Target, cyclic pyranopterin monophosphate synthase 2 from Neisseriaceae (the sequence may be one domain of it): MIEFPNQPDFPEQHTAVAVGTINMSQQAVRVLIENATEKASILTIARVAAIQNIKQSGNLIPLHLPGRIIGVQVDFDINVELACLKATLTVQANSNGSIATEALTGLNLALLSVYDMMKDVDRNMMLSGIRLESETSSEGRPFLFDNAYENINF

Starting binder, a minibinder of 87 residues: HRERRFEEWEESFAEAVSKFYFDPPFVDNPDLLEKFLELIEEFIEFVREFLPNGGRSPRAYRRLIEVAEEVADEVKRKLARLRRRRR

The target belongs to the pathway that makes molybdenum cofactor. The site is built mainly from a helical stretch running from V31 to K55, with the strand residues R68 to V72 at one end and a second helical segment, D116 to V121, alongside. Much of it is greasy: I42, I45, V48, I51, I54, I69, I70, V72 and M117. Charged residues are set among these, with E38, D116 and D120 negative and R47, K55 and R68 positive. The binder meets this surface mostly with helix 1 and helix 4, while F50 on helix 3 reaches T37.

No laboratory measurement of affinity supports the answers below; structures and binding outcomes alike are computed. In each trial, swaps are made on the parent, meaning the best design so far.

## Trial 1: E7D/F22G

E7 and F22 both sit on binder helix 1. Does E7D/F22G do anything to binding at all?

Prediction: Yes, it weakens it, by a large margin, and the parent stays. In the parent, F22 lies across target residues I51, I54, K55, I69, I70 and V72, while E7 only grazes A36 and A40. With the swaps, the model no longer settles on a dependable arrangement, so new contacts cannot be read. A likely reason is that glycine has no side chain with which to cover that greasy patch. The share due to E7D is unknown.

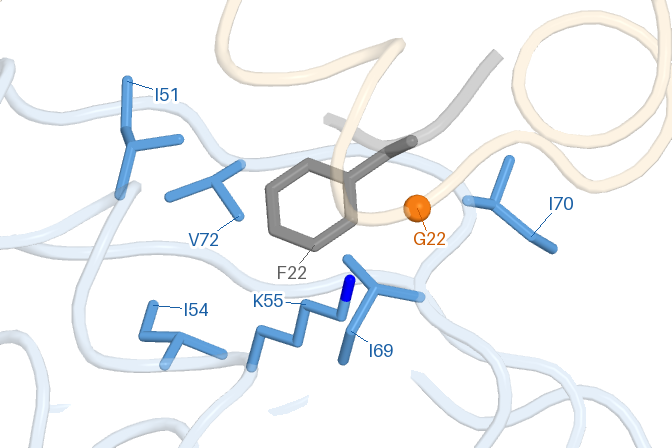
Close-up of F22G, with the old side chain gray, the new one orange and target residues I51, I54, K55, I69, I70 and V72 blue. The close-ups each come from a single predicted structure, whose polar contacts are dashed; the description keeps to bonds found in a majority of the models.

## Trial 2: E7K/S57T

E7 is on helix 1, S57 on helix 4. Will E7K/S57T let the binder engage the target more strongly?

Prediction: No, about as strongly, so the parent stays. E7 has only a glancing touch on target residues A36 and A40, and K7 loses even that. Position 57 has no lasting contact with the target as either serine or threonine. Presumably little changes because so little contact was there to lose.

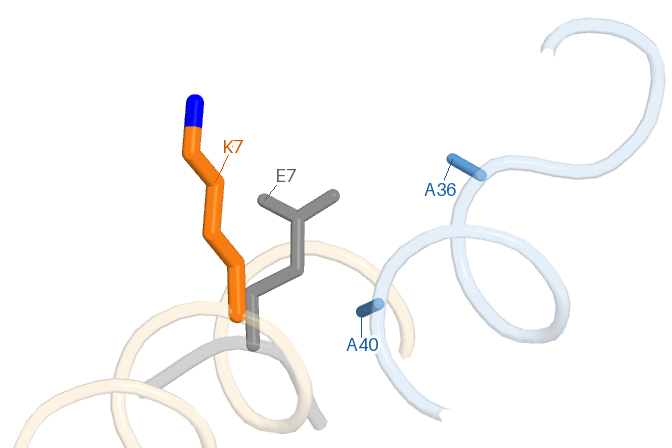
Close-up of E7K, with target residues A36 and A40.

## Trial 3: P25E/A60I

P25 is on helix 2, A60 on helix 4. Is binding better after P25E/A60I, or not?

Prediction: Better, yes, and both swaps carry forward into a new parent. A60 merely brushes the target, whereas I60 sits firmly against E38, S41, I42 and M117. Nearby, R56 gains an H-bond to the backbone of M117 and S57 gains one to E38. In exchange, F22 loses I51, and R59 loses its salt bridge and H-bond with D116. Position 25 has no lasting target contact before or after. The larger greasy side chain at 60 probably helps, though the pair was not split.

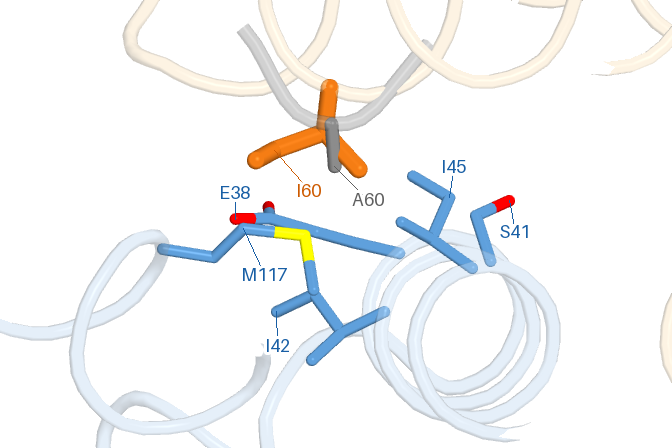
Close-up of A60I, with target residues E38, S41, I42, I45 and M117.

## Trial 4: F22I/F50L

F22 is on helix 1, F50 on helix 3. Is the F22I/F50L variant worse at binding than the parent?

Prediction: Yes, worse, and the parent stays. F22 covers target residues I54, K55, I69, I70 and V72; I22 keeps only I69, I70 and V72. F50 rests on T37, and L50 loses that contact. Binder residue S18 also drops its H-bond to the backbone of V72, and I60 loses S41 and M117. New H-bonds from R59 to the backbone of D116 and M117 do not make up for this. Isoleucine and leucine are smaller than phenylalanine and lack its ring, which may explain the lost coverage, but the two swaps cannot be told apart.

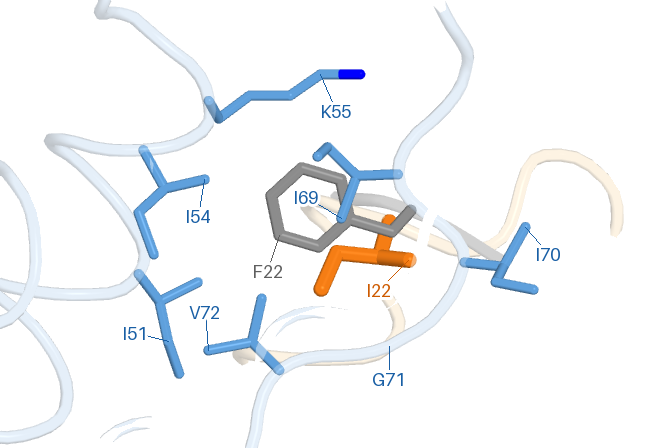
Close-up of F22I, with target residues I51, I54, K55, I69, I70, G71 and V72.

## Trial 5: E10D/V17I

Both positions are on helix 1. Does E10D/V17I do anything to binding at all?

Prediction: Yes, it weakens it, and severely; the parent stays. E10 touches target residues A40, S41 and T44 and H-bonds to S41 and T44, while V17 rests on V48. After the swaps the modelled complex is too uncertain to give contacts. Both changes are chemically mild, since one keeps the charge and the other keeps a greasy side chain. The contacts therefore do not explain so large a drop, or say which swap matters.

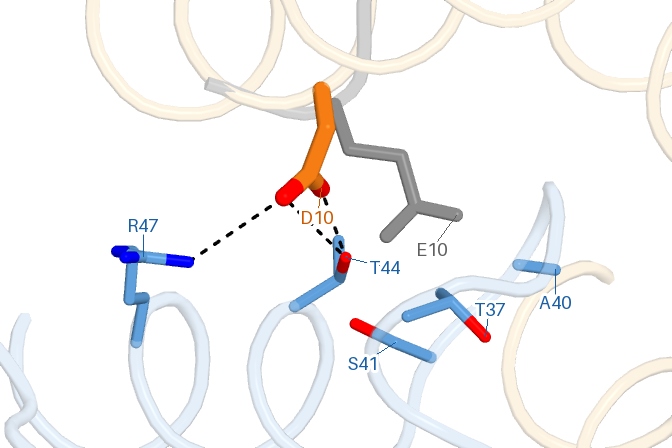
Close-up of E10D, with target residues T37, A40, S41, T44 and R47.

## Trial 6: F50M/R56F

F50 is on helix 3, R56 on helix 4. Will F50M/R56F let the binder engage the target more strongly?

Prediction: No, less strongly, and the parent stays. M50 still reaches T37, as F50 does. R56 forms salt bridges with target residues E38 and D120, H-bonds to the backbone of M117 and touches V121; F56 instead lies against I42 and M118. E10 also loses S41, and Y61 loses its packing on T37. The likely cost is at 56, where an uncharged ring cannot pair with two acids, although F50M may contribute.

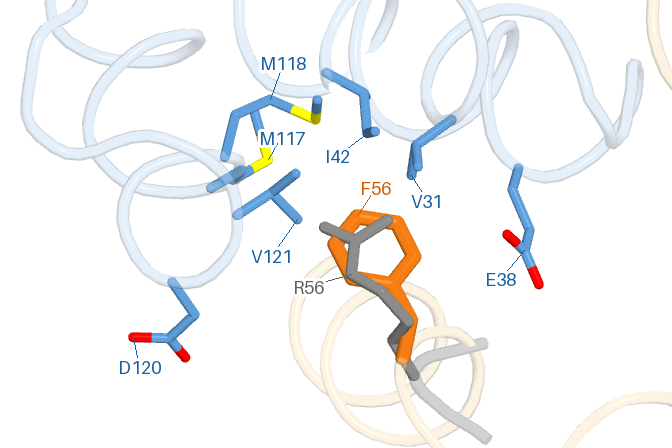
Close-up of R56F, with target residues V31, E38, I42, M117, M118, D120 and V121.

## Trial 7: A14V/S18D

Both positions are on helix 1. Is binding better after A14V/S18D, or not?

Prediction: Better, yes, and both swaps carry forward. V14 stays against target residue R47, as A14 was. D18 keeps the H-bond to the backbone of V72 and adds contact with G71. Around them, E11 gains a salt bridge with R47, the backbone of Y21 H-bonds to K55, and F22 regains I51; E10 loses S41. The gain may come from this broader set of contacts, but the credit cannot be divided between the swaps.

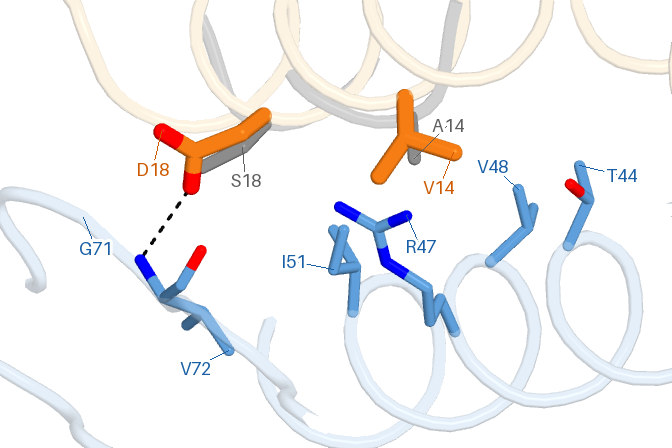
Close-up of S18D and A14V, with target residues T44, R47, V48, I51, G71 and V72.

## Trial 8: F6W/S57N

F6 is on helix 1, S57 on helix 4. Is the F6W/S57N variant worse at binding than the parent?

Prediction: Yes, far worse, and the parent stays. F6 rests on target residue T37, but W6 ends up against K39 and A40 instead. S57 has an H-bond to E38 that N57 does not keep, and E3 loses T37. Tryptophan is bulkier than phenylalanine and may not fit the same space. Either swap could be responsible.

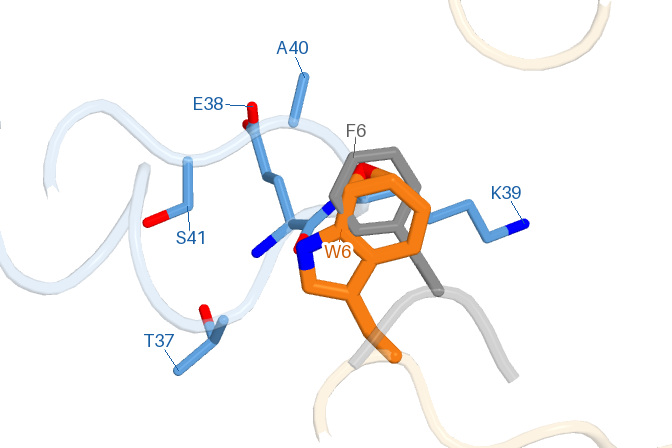
Close-up of F6W, with target residues T37, E38, K39, A40 and S41.

## Trial 9: E10A/Y61H

E10 is on helix 1, Y61 on helix 4. Does E10A/Y61H do anything to binding at all?

Prediction: Yes, it strengthens it, and both swaps carry forward. E10 touches target residues A40 and T44 and H-bonds to T44; A10 keeps only the touch on T44. Y61 packs against T37, E38 and S41, with H-bonds to T37 and the backbone of E38. H61 packs on T37 alone and H-bonds to T37 and S41. E3 gains A36 and V67 gains I45. The two positions lose contacts overall, so contacts alone do not account for the gain. One possibility is that alanine removes a charge that had no positive partner here.

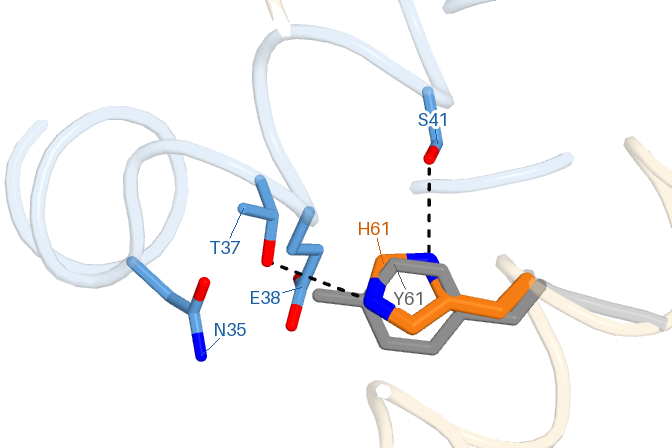
Close-up of Y61H, with target residues N35, T37, E38 and S41.

## Trial 10: A10M/R63Q

A10 is on helix 1, R63 on helix 4. Will A10M/R63Q let the binder engage the target more strongly?

Prediction: No, about as strongly, so the parent stays. M10 reaches target residue A40 as well as T44. Q63 keeps R63's contacts with I45 and M117 but, being uncharged, loses the salt bridge with D116. E3 also loses T37, and F13 and V14 lose T44. Small gains and losses may simply cancel.

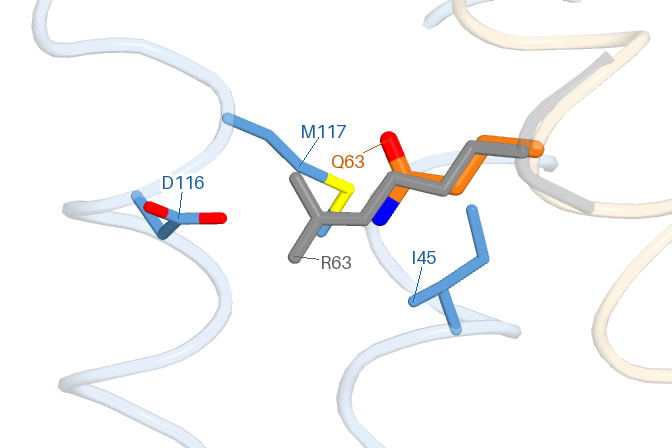
Close-up of R63Q, with target residues I45, D116 and M117.

## Trial 11: E11R/V67L

E11 is on helix 1, V67 on helix 4. Is binding better after E11R/V67L, or not?

Prediction: Not better; unchanged, and the parent stays. E11 has a salt bridge with target residue R47. R11 carries the same charge as R47 and makes no lasting contact. L67 rests on I45 and V48 just as V67 does. The salt bridge at 11 probably adds little, unless L67 quietly compensates.

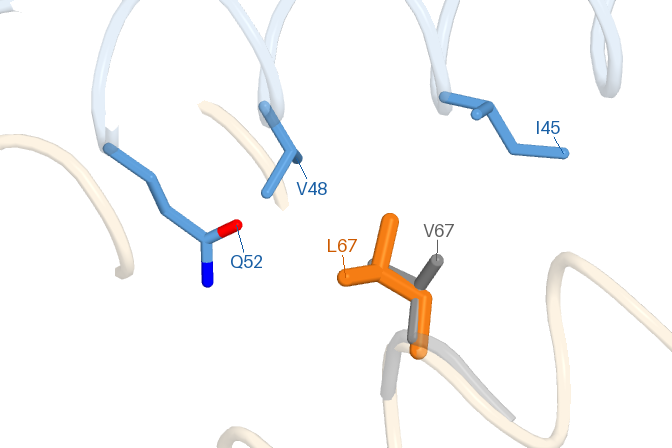
Close-up of V67L, with target residues I45, V48 and Q52.

## Trial 12: E7K/P24Q

E7 is on helix 1, P24 on helix 2. Is the E7K/P24Q variant worse at binding than the parent?

Prediction: No, they're comparable, and the parent stays. E7 skims target residues A36 and A40, and P24 skims R68; both slight touches vanish. Losing them appears to cost nothing, which suggests that both positions lie at the margin of the interface.

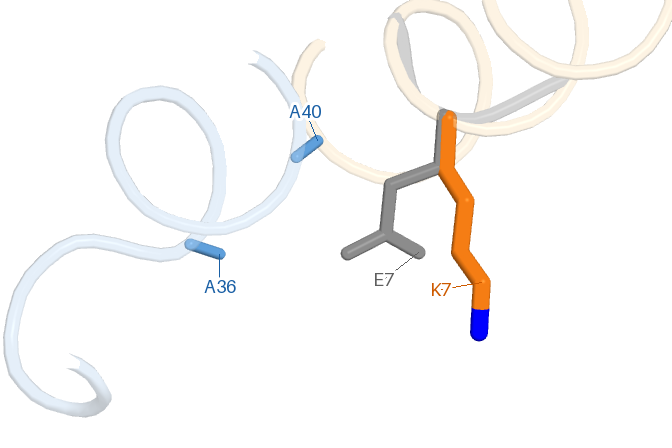
Close-up of E7K, with target residues A36 and A40.

## Trial 13: Y21E/R59Q

Y21 is on helix 1, R59 on helix 4. Does Y21E/R59Q do anything to binding at all?

Prediction: Yes, it weakens it drastically, and the parent stays. Y21 lies against target residues I51, Q52 and K55 and H-bonds to Q52, while its backbone H-bonds to K55. R59 has a salt bridge with D120. With both swapped, no trustworthy arrangement emerges. Glutamate lacks tyrosine's ring, so it probably covers I51 poorly, but the loss of R59's charge may matter too.

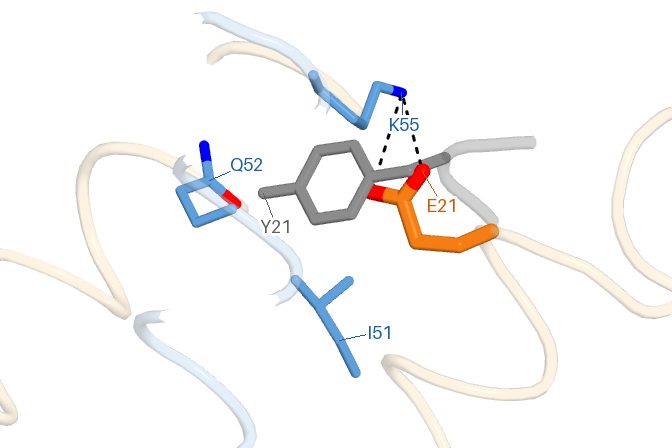
Close-up of Y21E, with target residues I51, Q52 and K55.

## Trial 14: A10P/L64N

A10 is on helix 1, L64 on helix 4. Will A10P/L64N let the binder engage the target more strongly?

Prediction: No, far less strongly, and the parent stays. P10 scarcely meets target residue T44. L64 covers S41, T44 and I45, but N64 keeps only I45. E3 loses T37, and F6 loses both T37 and A40. Proline tends to disrupt helices, which may be why neighbors on helix 1 also lose their hold; L64N could add to the damage.

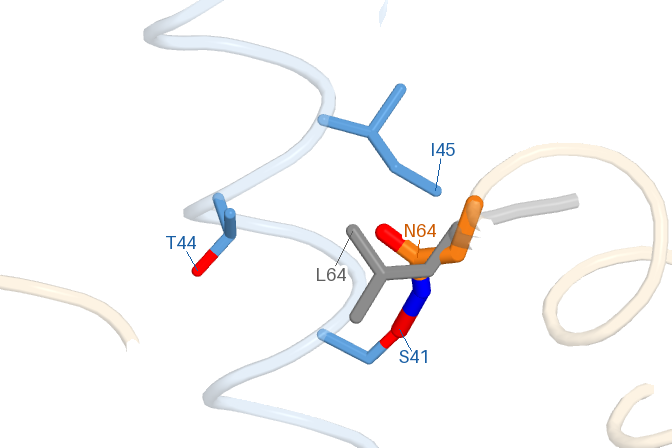
Close-up of L64N, with target residues S41, T44 and I45.

## Trial 15: E11T/P24E

E11 is on helix 1, P24 on helix 2. Is binding better after E11T/P24E, or not?

Prediction: Not better; unchanged, and the parent stays. T11 gives up the salt bridge with target residue R47 and just grazes it, while E24 gains a salt bridge with R68. The two changes may offset each other, or neither salt bridge may count for much.

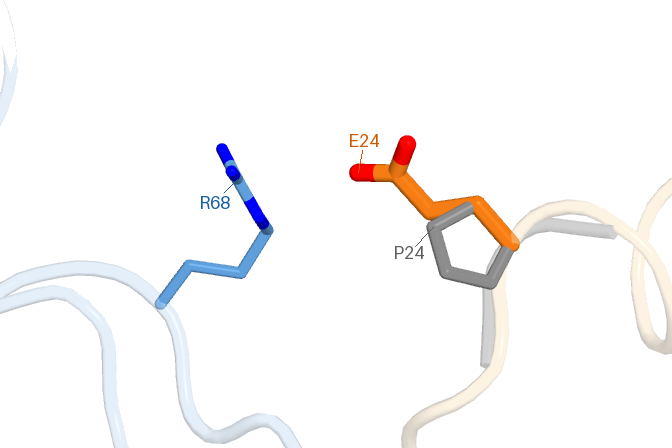
Close-up of P24E, with target residue R68.

## Trial 16: F6N/A10Q

Both positions are on helix 1. Is the F6N/A10Q variant worse at binding than the parent?

Prediction: Yes, worse, and the parent stays. F6 packs on target residues T37 and A40; N6 H-bonds to the backbone of T37 and touches E38 and K39. Q10 gains H-bonds to S41, T44 and the backbone of E38, K39 and S41. F46 also picks up K39, and F13 trades T44 for V48, while E3 loses A36 and V14 loses T44. More H-bonds do not bring stronger predicted binding here, perhaps because asparagine cannot replace phenylalanine's greasy surface.

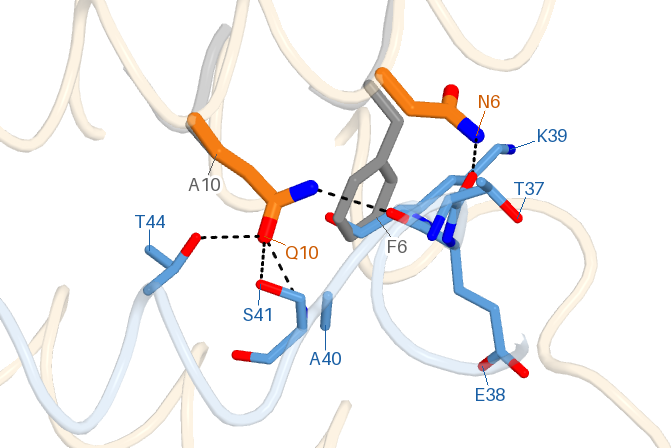
Close-up of A10Q and F6N, with target residues T37, E38, K39, A40, S41 and T44.

## The design that stands

The best design carries A14V, S18D, E10A, Y61H, P25E and A60I, and is predicted to bind far better than the start.

Final binder: HRERRFEEWAESFVEAVDKFYFDPEFVDNPDLLEKFLELIEEFIEFVREFLPNGGRSPRIHRRLIEVAEEVADEVKRKLARLRRRRR

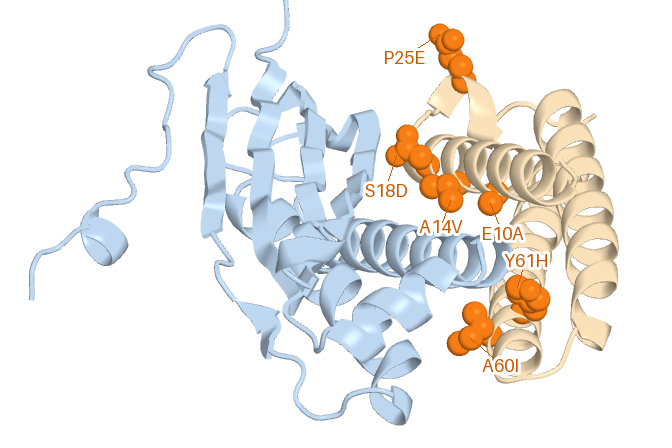
The whole final complex, with the target pale blue, the binder pale orange and the side chains that differ from the start as orange spheres.

## What this target wants from a binder

The predictions favor large aromatic side chains along helix 1: F22 over the greasy patch from I51 to V72, Y21 beside I51 and Q52, and F6 near T37. Every replacement tried at these positions sits in a weaker variant, though always with a second swap. F50 on helix 3 follows the same pattern.

On helix 4, they favor greasy side chains facing I42, I45 and M117, with isoleucine at 60 and leucine at 64; valine and leucine look interchangeable at 67. Arginine suits position 56, between E38 and D120, and probably 59, near D120. The charge at 63 seems dispensable.

Position 10 accepts alanine or methionine. Proline, glutamine and aspartate there all appear in weaker variants, so a helix breaker or added polarity is a risk. Valine at 14, aspartate at 18 and histidine at 61 belong to improved pairs, but their separate worth is unknown.

Positions 11 and 24 tolerate change, as does 7 when it becomes lysine, so effort there is unlikely to pay. Above all, the predictions favor keeping greasy coverage over collecting extra H-bonds or salt bridges at the edge.